Researcher: A loop glutamate, gripped by its backbone as well as its side chain, marks this site on the quinol monooxygenase YgiN from Prevotella. The target is: MVRVNSMFNVKDEADAQQVKQMARQLIEQSRLEEGNLSYDLFQGSTPTCLLFCETWLDNDAFKAHVASQHYTTIMPKIQKLIVGNKDLKIFEYE

The starting binder, a nanobody, is: EVQLVESGGGVVQPGRSLRLSCAASGFTFSRKKLHWVRQAPGKGLEWIGNINILGIARYNPSLKSLVTISRDDSTNTLYLQMNSLRAEDTAIYYCAKAKRKGAGLLSNPSNYYWGKGTLVTVSS

Predicted starting complex, target first:
Amino acid sequence: MVRVNSMFNVKDEADAQQVKQMARQLIEQSRLEEGNLSYDLFQGSTPTCLLFCETWLDNDAFKAHVASQHYTTIMPKIQKLIVGNKDLKIFEYE
Amino acid sequence: EVQLVESGGGVVQPGRSLRLSCAASGFTFSRKKLHWVRQAPGKGLEWIGNINILGIARYNPSLKSLVTISRDDSTNTLYLQMNSLRAEDTAIYYCAKAKRKGAGLLSNPSNYYWGKGTLVTVSS
Repeated sequence: MVRVNSMFNVKDEADAQQVKQMARQLIEQSRLEEGNLSYDLFQGSTPTCLLFCETWLDNDAFKAHVASQHYTTIMPKIQKLIVGNKDLKIFEYE
Repeated sequence: EVQLVESGGGVVQPGRSLRLSCAASGFTFSRKKLHWVRQAPGKGLEWIGNINILGIARYNPSLKSLVTISRDDSTNTLYLQMNSLRAEDTAIYYCAKAKRKGAGLLSNPSNYYWGKGTLVTVSS
């Protein structure tokens, strides 16, 4: 199985709400993917800090997600709101 | 060839329960995520929910209190339990399976295998 945690910051709470709105369709469509086990967006105690938490069956499932229409359409819009670097951690496990 | 065959539809009174079945063949059923979708007369497709290979189901939030999805991997059968049926639940009910790993249901329905559907009519 593959766990993906992607943490990032946005400028202010208005941008955090905008990311949540854009992410709604990304999350819904990603959860429909064959190899998805979970897909969630969390907001930290600092409200401009956001975290995507994803679980995939294998690396091929995650690669298919990154190539999907919902990812390639929506994620670039979210990325325009990110300030600084995104912290992406990928873990393989049984 | 992939086949999905829904059954269990019919005419029911409001407030009753109904269980639909989807018999699947032509793929390794235990290794695939499966979906229930419905289409009311004159409406678009409405996703009901799905169930993954771990038996964990997810639901359309508007329906989650009314439906339960389960699977029996020993008989290659997907189930939809519907409770407290209302007239607005009248629809053709389909089971569906993605043709490829990255497919989203709303983006392109042709990326899915579909059954022929089973009609549920809730009449008062």

How do they meet?

Modeller: All structures and binding changes here are computed, and none is confirmed by measurement. Numbering runs sequentially along each chain. The glutamate is the target's Glu34, met by binder Lys32, Lys33 and Lys101. Binder His35, Trp47 and Leu105 surround target Leu32, while CDR2 lies against target Arg31, Leu37 and Leu57. Each variant is compared with the template, the best design so far.

Researcher: Binder Leu54, in CDR2, rests on target Leu37. Does the L54G variant still hold onto the target as well as before?

Modeller: No, it is predicted to hold on less well. No reliable pose emerges, but glycine presumably gives up the hydrophobic contact.

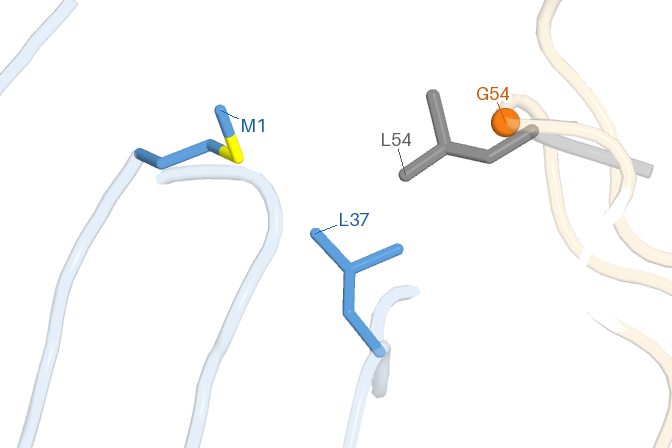
L54G beside target Met1 and Leu37, with the old side chain gray, the new one orange and target residues blue. These views use one predicted model apiece and draw its polar contacts as dashes; the discussion ignores those that don't recur across predictions.

Researcher: Binder Leu106, in CDR3, only grazes target Gln29. Is L106G likely to hurt the interaction?

Modeller: Yes, the prediction is that it hurts badly. The pose is uncertain, and so light a contact hardly explains the loss. Glycine may make the loop too flexible.

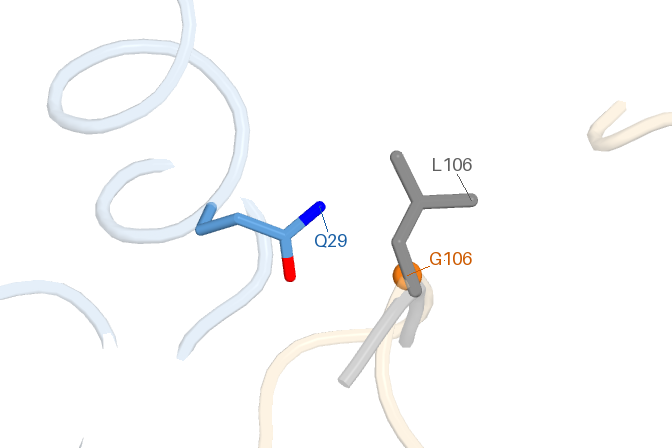
L106G beside target Gln29.

Researcher: Binder Asn50, in CDR2, brushes target Arg31 and Leu32. What would you anticipate from N50R?

Modeller: A large decline in predicted binding. The new contacts are unclear, but a long, positive side chain could crowd this spot and repel Arg31.

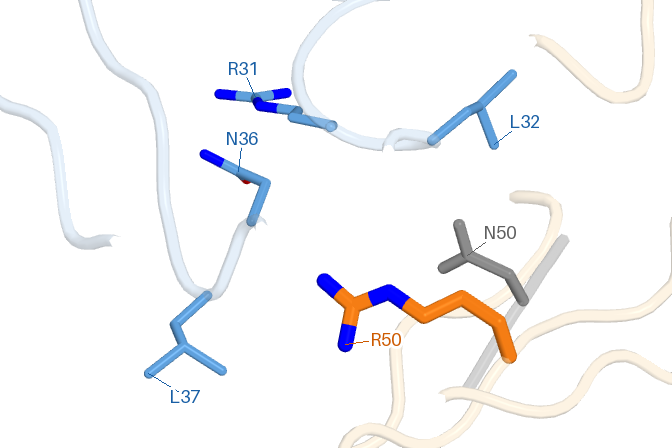
N50R with target Arg31, Leu32, Asn36 and Leu37.

Researcher: Binder Ser107, in CDR3, just reaches target Gln29. With S107I, would binding get stronger?

Modeller: No, it is expected to weaken instead. Without a dependable pose, I can only suggest that branched, greasy isoleucine suits this polar edge poorly.

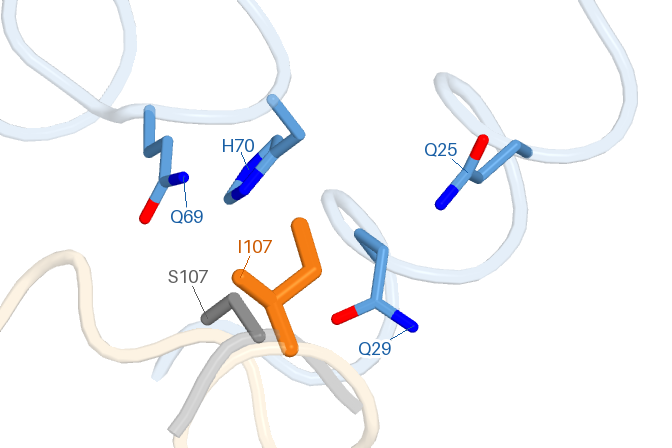
S107I with target Gln25, Gln29, Gln69 and His70.

Researcher: Binder Ile53, in CDR2, leans on target Leu57. How does I53P alter recognition?

Modeller: Predicted recognition worsens. The binder cannot be placed with confidence, though proline may bend CDR2 away from that hydrophobic contact.

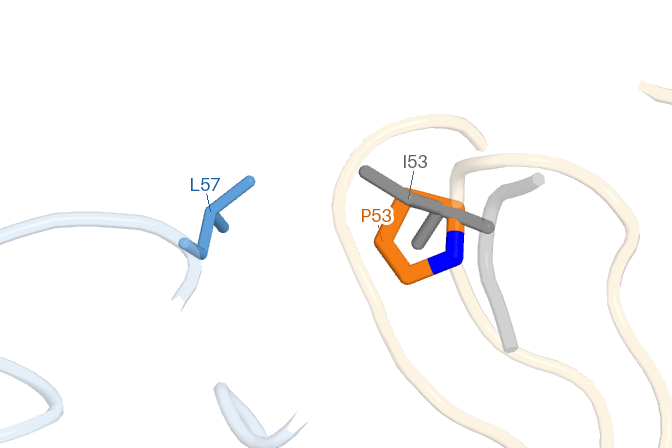
I53P beside target Leu57.

Researcher: Besides Ile53 on target Leu57, the binder has Lys101 in CDR3 lying against target Glu34, their backbones hydrogen-bonded. Binder Gly102 skims target Glu33, Ala64, Ser68 and His70. Does a variant with I53R, K101Y and G102S hold on as well?

Modeller: No, its modelled hold is weaker. There is no trustworthy pose, and the loss cannot be assigned to any single mutation.

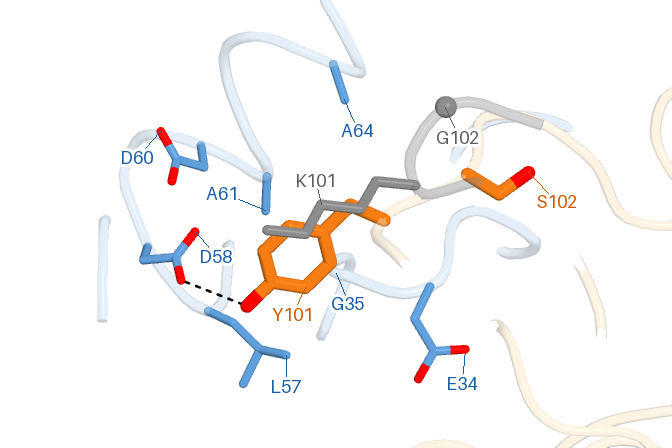
K101Y and G102S with target Glu34, Asp58, Asp60 and Ala64.

Researcher: Binder Leu105, in CDR3, covers target Leu32, and its backbone hydrogen-bonds to target Gln29. Is L105V likely to hurt?

Modeller: Yes, a severe loss is predicted. The geometry is unresolved, but valine is shorter and branches next to the backbone, which might distort this stretch of loop.

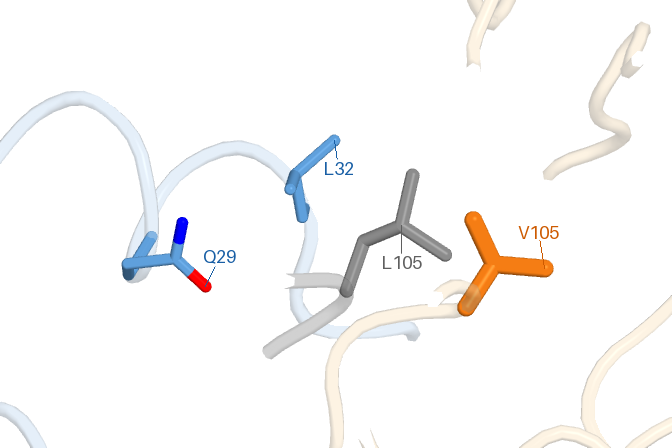
L105V with target Gln29 and Leu32.

Researcher: Binder Ile53 and Lys101 still meet target Leu57 and Glu34, and binder Tyr112, in CDR3, grazes target Leu32. What would you anticipate from I53Y, K101R and Y112M?

Modeller: A decline in predicted binding. The placement is too uncertain to show new contacts, so the cause stays open.

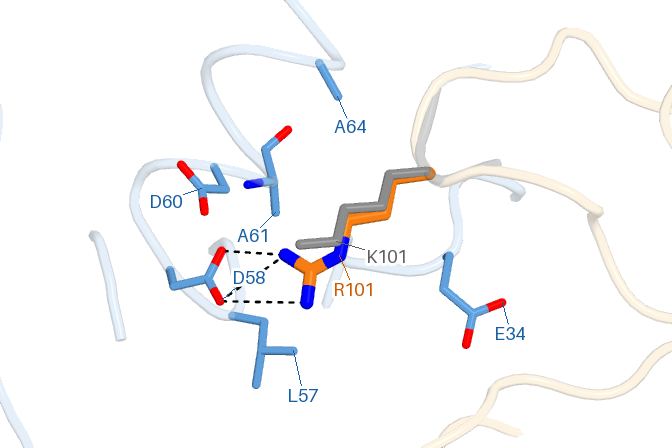
K101R with target Glu34, Leu57, Asp58 and Asp60.

Researcher: Binder Ala103 lightly touches target Leu32 and Glu33, between binder Lys101 on target Glu34 and binder Leu105 on target Leu32. With K101R, A103S and L105R, would binding get stronger?

Modeller: No, predicted binding stays about the same, so the starting design remains the template. Binder Arg101 keeps the backbone bond, forms a salt bridge with target Asp58 and meets target Asp60. Binder Ser103 stays marginal, while binder Arg105 keeps the bond to target Gln29 but loses the packing on Leu32. Gains and losses may cancel.

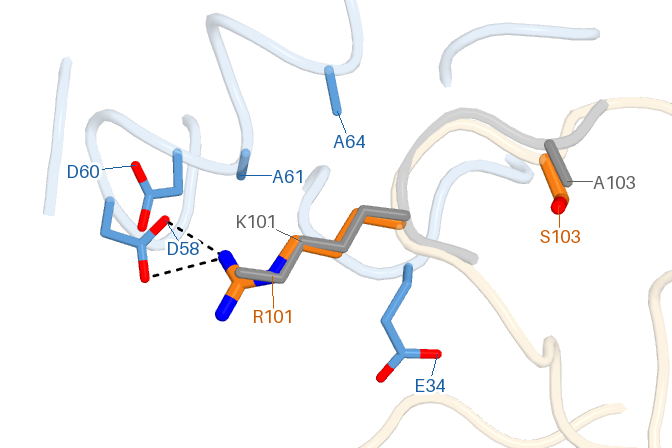
K101R and A103S with target Glu34, Asp58 and Asp60.

Researcher: Take binder Lys101 alone, with its packing and backbone bond to target Glu34. How does K101L alter recognition?

Modeller: Predicted recognition improves, and this variant becomes the template. Leucine loses the backbone bond but settles against target Glu34, Asp60 and Ala64. The broader packing probably outweighs giving up a positive charge on this acidic patch.

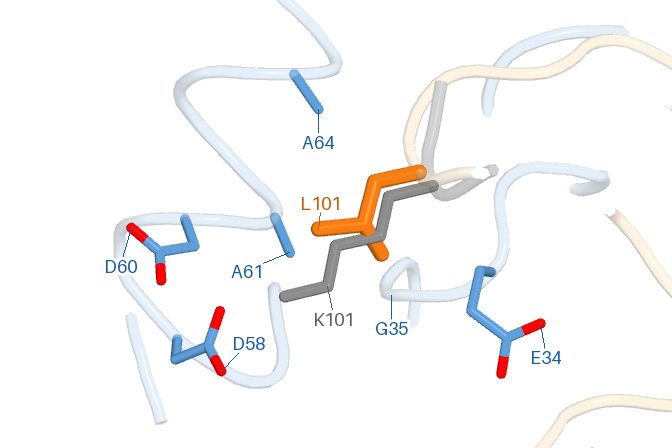
K101L with target Glu34, Asp60 and Ala64.

Researcher: Binder Leu101 now covers that patch, with binder Ile53 on target Leu57 and binder Leu106 brushing target Gln29. Does a variant with I53L, L101P and L106I hold on as well?

Modeller: Yes, about as well in the prediction, and the template stays. Binder Leu53 keeps target Leu57, binder Pro101 trades the packing for the backbone bond to target Glu34, and binder Ile106 skims target Leu32. The exchanges of leucine and isoleucine are chemically mild, and the trade at 101 may be roughly even.

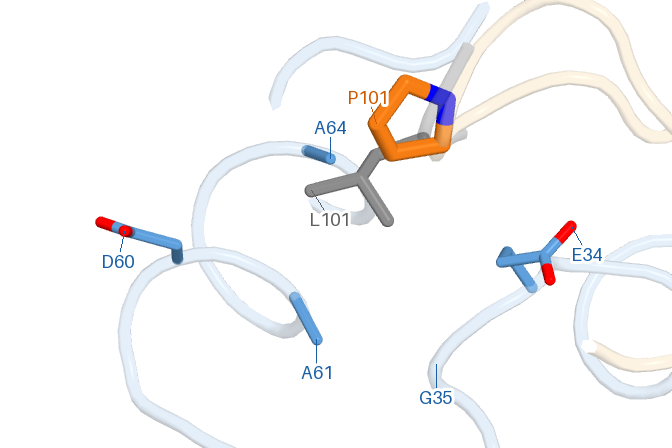
L101P with target Glu34, Asp60 and Ala64.

Researcher: Back to binder Leu54, resting on target Leu37. Is L54F likely to hurt?

Modeller: No, it is predicted to help, and L54F joins K101L in the template. The ring spans target Met1, Leu37 and Leu57, although binder Lys33 stops packing against target Glu33. Covering more hydrophobic surface is the likely benefit, which also fits the decline with glycine.

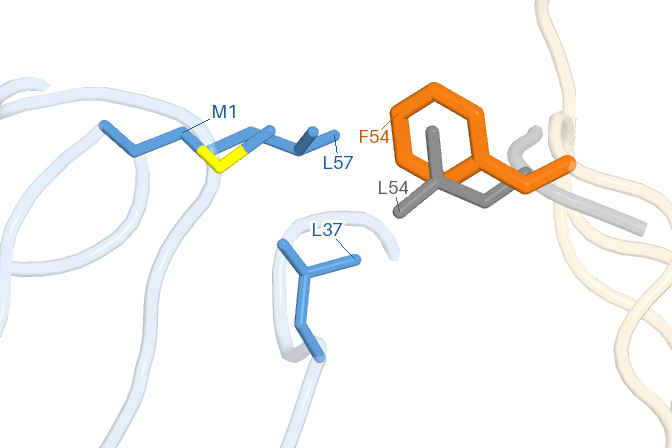
L54F with target Met1, Leu37 and Leu57.

Researcher: Binder Lys33, in CDR1, hydrogen-bonds to the backbones of target Arg31, Glu33 and Asn36, and both packs against and bonds to target Glu34. Binder Gly102 and Ser107 make only glancing contacts, including target Ala64 and Gln69 respectively. What would you anticipate from K33R, G102N and S107Y?

Modeller: A steep decline in computed binding. Binder Arg33 loses the bond to target Arg31 and the packing on Glu34. Binder Asn102 bonds to the backbone of target Ala64 and lies against it and Ser68, while binder Tyr107 finds no lasting contact. Binder Leu101 shifts from target Asp60 to Ala64. Arginine's broad head may fit the target loop less neatly than lysine's compact tip, but its effect is not isolated.

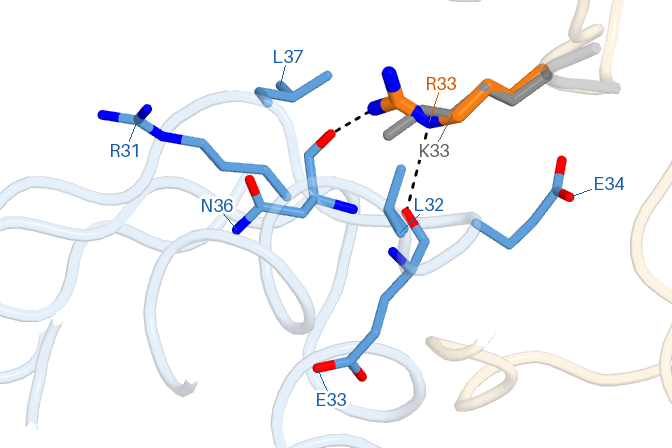
K33R with target Arg31, Glu33, Glu34 and Asn36.

Researcher: Binder His35, in CDR1, sits on target Leu32, binder Asn50 brushes target Arg31 and Leu32, and binder Arg58, in CDR2, presses against Arg31 despite their like charges. With H35Y, N50F and R58Q, would binding get stronger?

Modeller: No, it is expected to weaken. Binder Tyr35 adds a bond to the backbone of target Leu32, and binder Phe50 packs against target Arg31 and Leu32. Binder Gln58 removes the like-charge pairing but only grazes target Arg31 and Leu37, while framework Trp47 gains packing and a hydrogen bond with target Glu28. These mostly favourable contacts do not explain the decline.

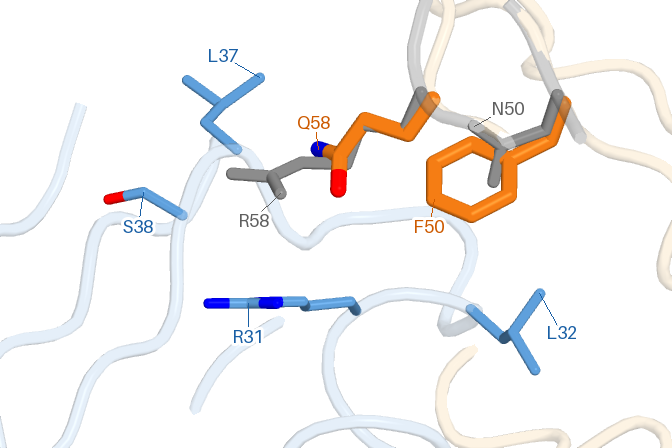
R58Q and N50F with target Arg31, Leu32, Leu37 and Ser38.

Researcher: In this template, binder Leu106 lies against target Gln29. How does L106H alter recognition?

Modeller: Predicted recognition is essentially unchanged, so leucine stays. Histidine keeps the packing and adds backbone and side-chain hydrogen bonds to Gln29. Those may do little more than replace bonds to water.

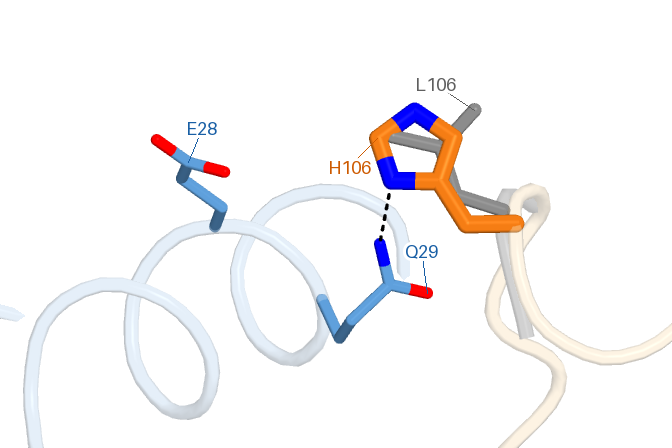
L106H with target Glu28 and Gln29.

Researcher: Binder Lys33 holds the target loop around Glu34. Binder Leu105 now only skims target Gln29 and Leu32, and binder Ser107 grazes target Gln29 and Gln69. Does a variant with K33R, L105Y and S107G hold on as well?

Modeller: No, it is predicted to hold on less well. Binder Tyr105 covers target Leu32 and binder Leu101 regains the backbone bond to target Glu34, but binder Gly107 has no stable contact and binder Arg33 again misses target Arg31. That missing bond or a looser CDR3 could contribute.

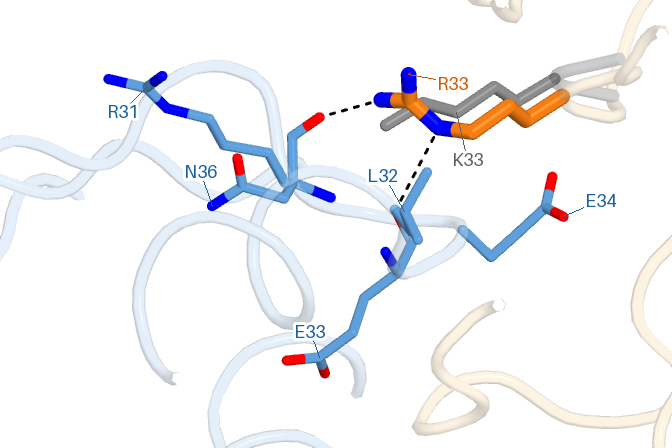
K33R with target Arg31, Leu32, Glu33, Glu34 and Asn36.

Researcher: Binder Lys33 and Arg58 both contact target Arg31, and binder Leu105 sits lightly by target Gln29 and Leu32. Are K33R, R58K and L105F together likely to hurt?

Modeller: Yes, modelled binding falls sharply. Binder Arg33 bonds to the backbones of target Glu33, Glu34 and Asn36, but not Arg31. Binder Lys58 merely brushes target Leu37, and the backbone of binder Phe105 bonds to target Gln29. Losing both holds on Arg31 is a plausible cause, though the mutations cannot be separated.

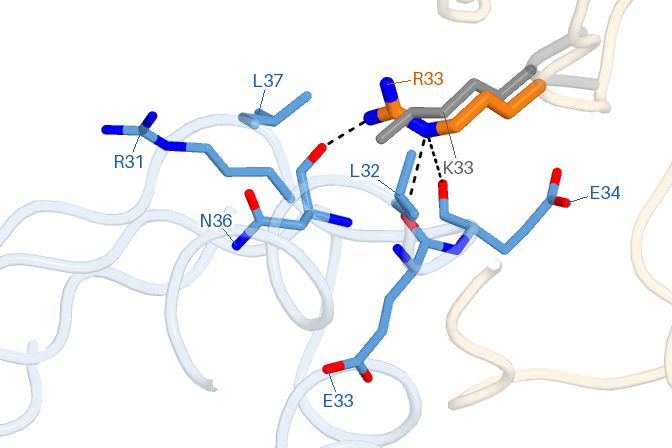
K33R with target Arg31, Glu33, Glu34, Asn36 and Leu37.

Researcher: Binder Lys32, in CDR1, now just reaches target Glu34. What would you anticipate from K32Y?

Modeller: A large decline in predicted binding. Tyrosine packs against Glu34, so lost contact is no explanation. The lysine's positive charge may matter near this acidic surface even without close packing.

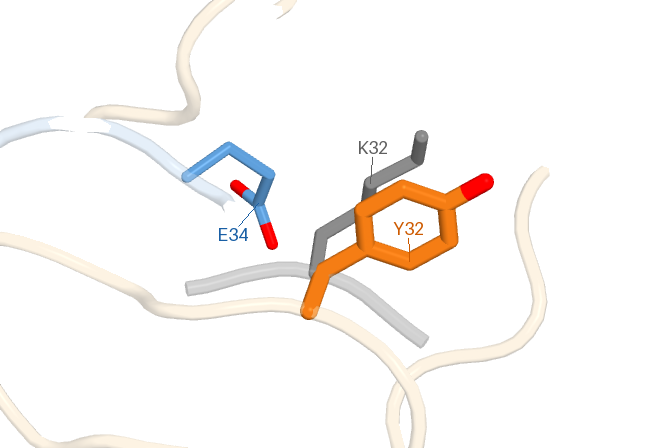
K32Y beside target Glu34.

Researcher: Binder Asn52, in CDR2, grazes target Leu37, binder Leu101 rests on target Glu34 and Asp60, and binder Leu106 on target Gln29. With N52Y, L101R and L106K, would binding get stronger?

Modeller: Yes, it is predicted to strengthen, and all three mutations enter the template. Binder Tyr52 lies along target Glu34, Gly35, Asn36 and Leu37, hydrogen-bonding to Glu34 and the Gly35 backbone. Binder Arg101 meets target Glu34 and Ala61 and forms a salt bridge with Asp58. Binder Lys106 keeps the packing on target Gln29 and adds a backbone bond. Binder Ile53 and Ile56 also gain target Leu37, and binder Ser107 gains target Gln69. Fuller coverage of the loop and charge pairing probably help, but no mutation can take the credit alone.

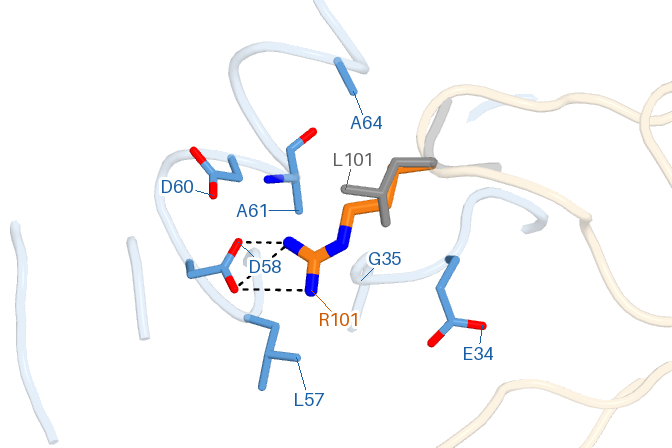
L101R with target Glu34, Asp58, Asp60 and Ala61.

Researcher: Which design comes out best overall?

Modeller: The one carrying N52Y, L54F, K101R and L106K relative to the start. Its predicted binding is far better, and its interface is modelled with confidence. Its sequence is: EVQLVESGGGVVQPGRSLRLSCAASGFTFSRKKLHWVRQAPGKGLEWIGNIYIFGIARYNPSLKSLVTISRDDSTNTLYLQMNSLRAEDTAIYYCAKAKRRGAGLKSNPSNYYWGKGTLVTVSS

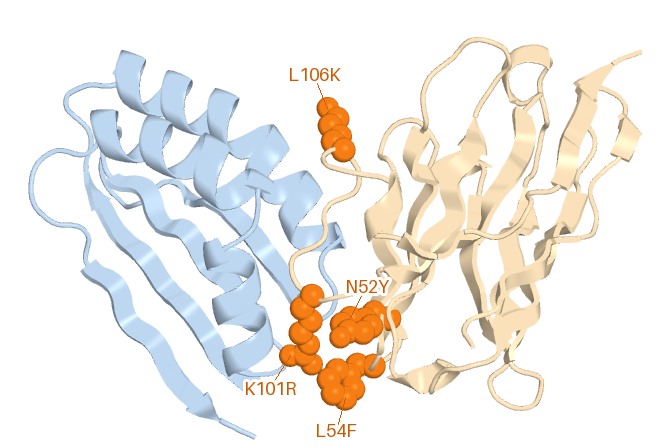
The whole final complex, with the target pale blue, the binder pale orange and side chains that differ from the start as orange spheres.

Researcher: What does this target want from a binder?

Modeller: The predictions favor a close fit around the target's Glu34 loop, with binder Lys33 bonding to its backbone, binder Lys32 supplying nearby positive charge and binder Tyr52 lying along it. They favor hydrophobic side chains at binder positions 53, 54 and 56 over target Leu37, especially phenylalanine at 54. The best design also keeps binder His35 and Trp47 on target Leu32, and binder Arg58 on target Arg31.

Binder position 101 can use leucine for packing or arginine to reach target Asp58. Position 106 accepts several sizeable side chains beside target Gln29, and a small, polar serine at 107 suits target Gln69.

In the binder, the predictions argue against glycine at 54 or 106, proline at 53, arginine at 50, valine at 105, isoleucine at 107 and tyrosine at 32. Arginine at 33 is also suspect: it never appears alone, but every variant carrying it has weaker predicted binding.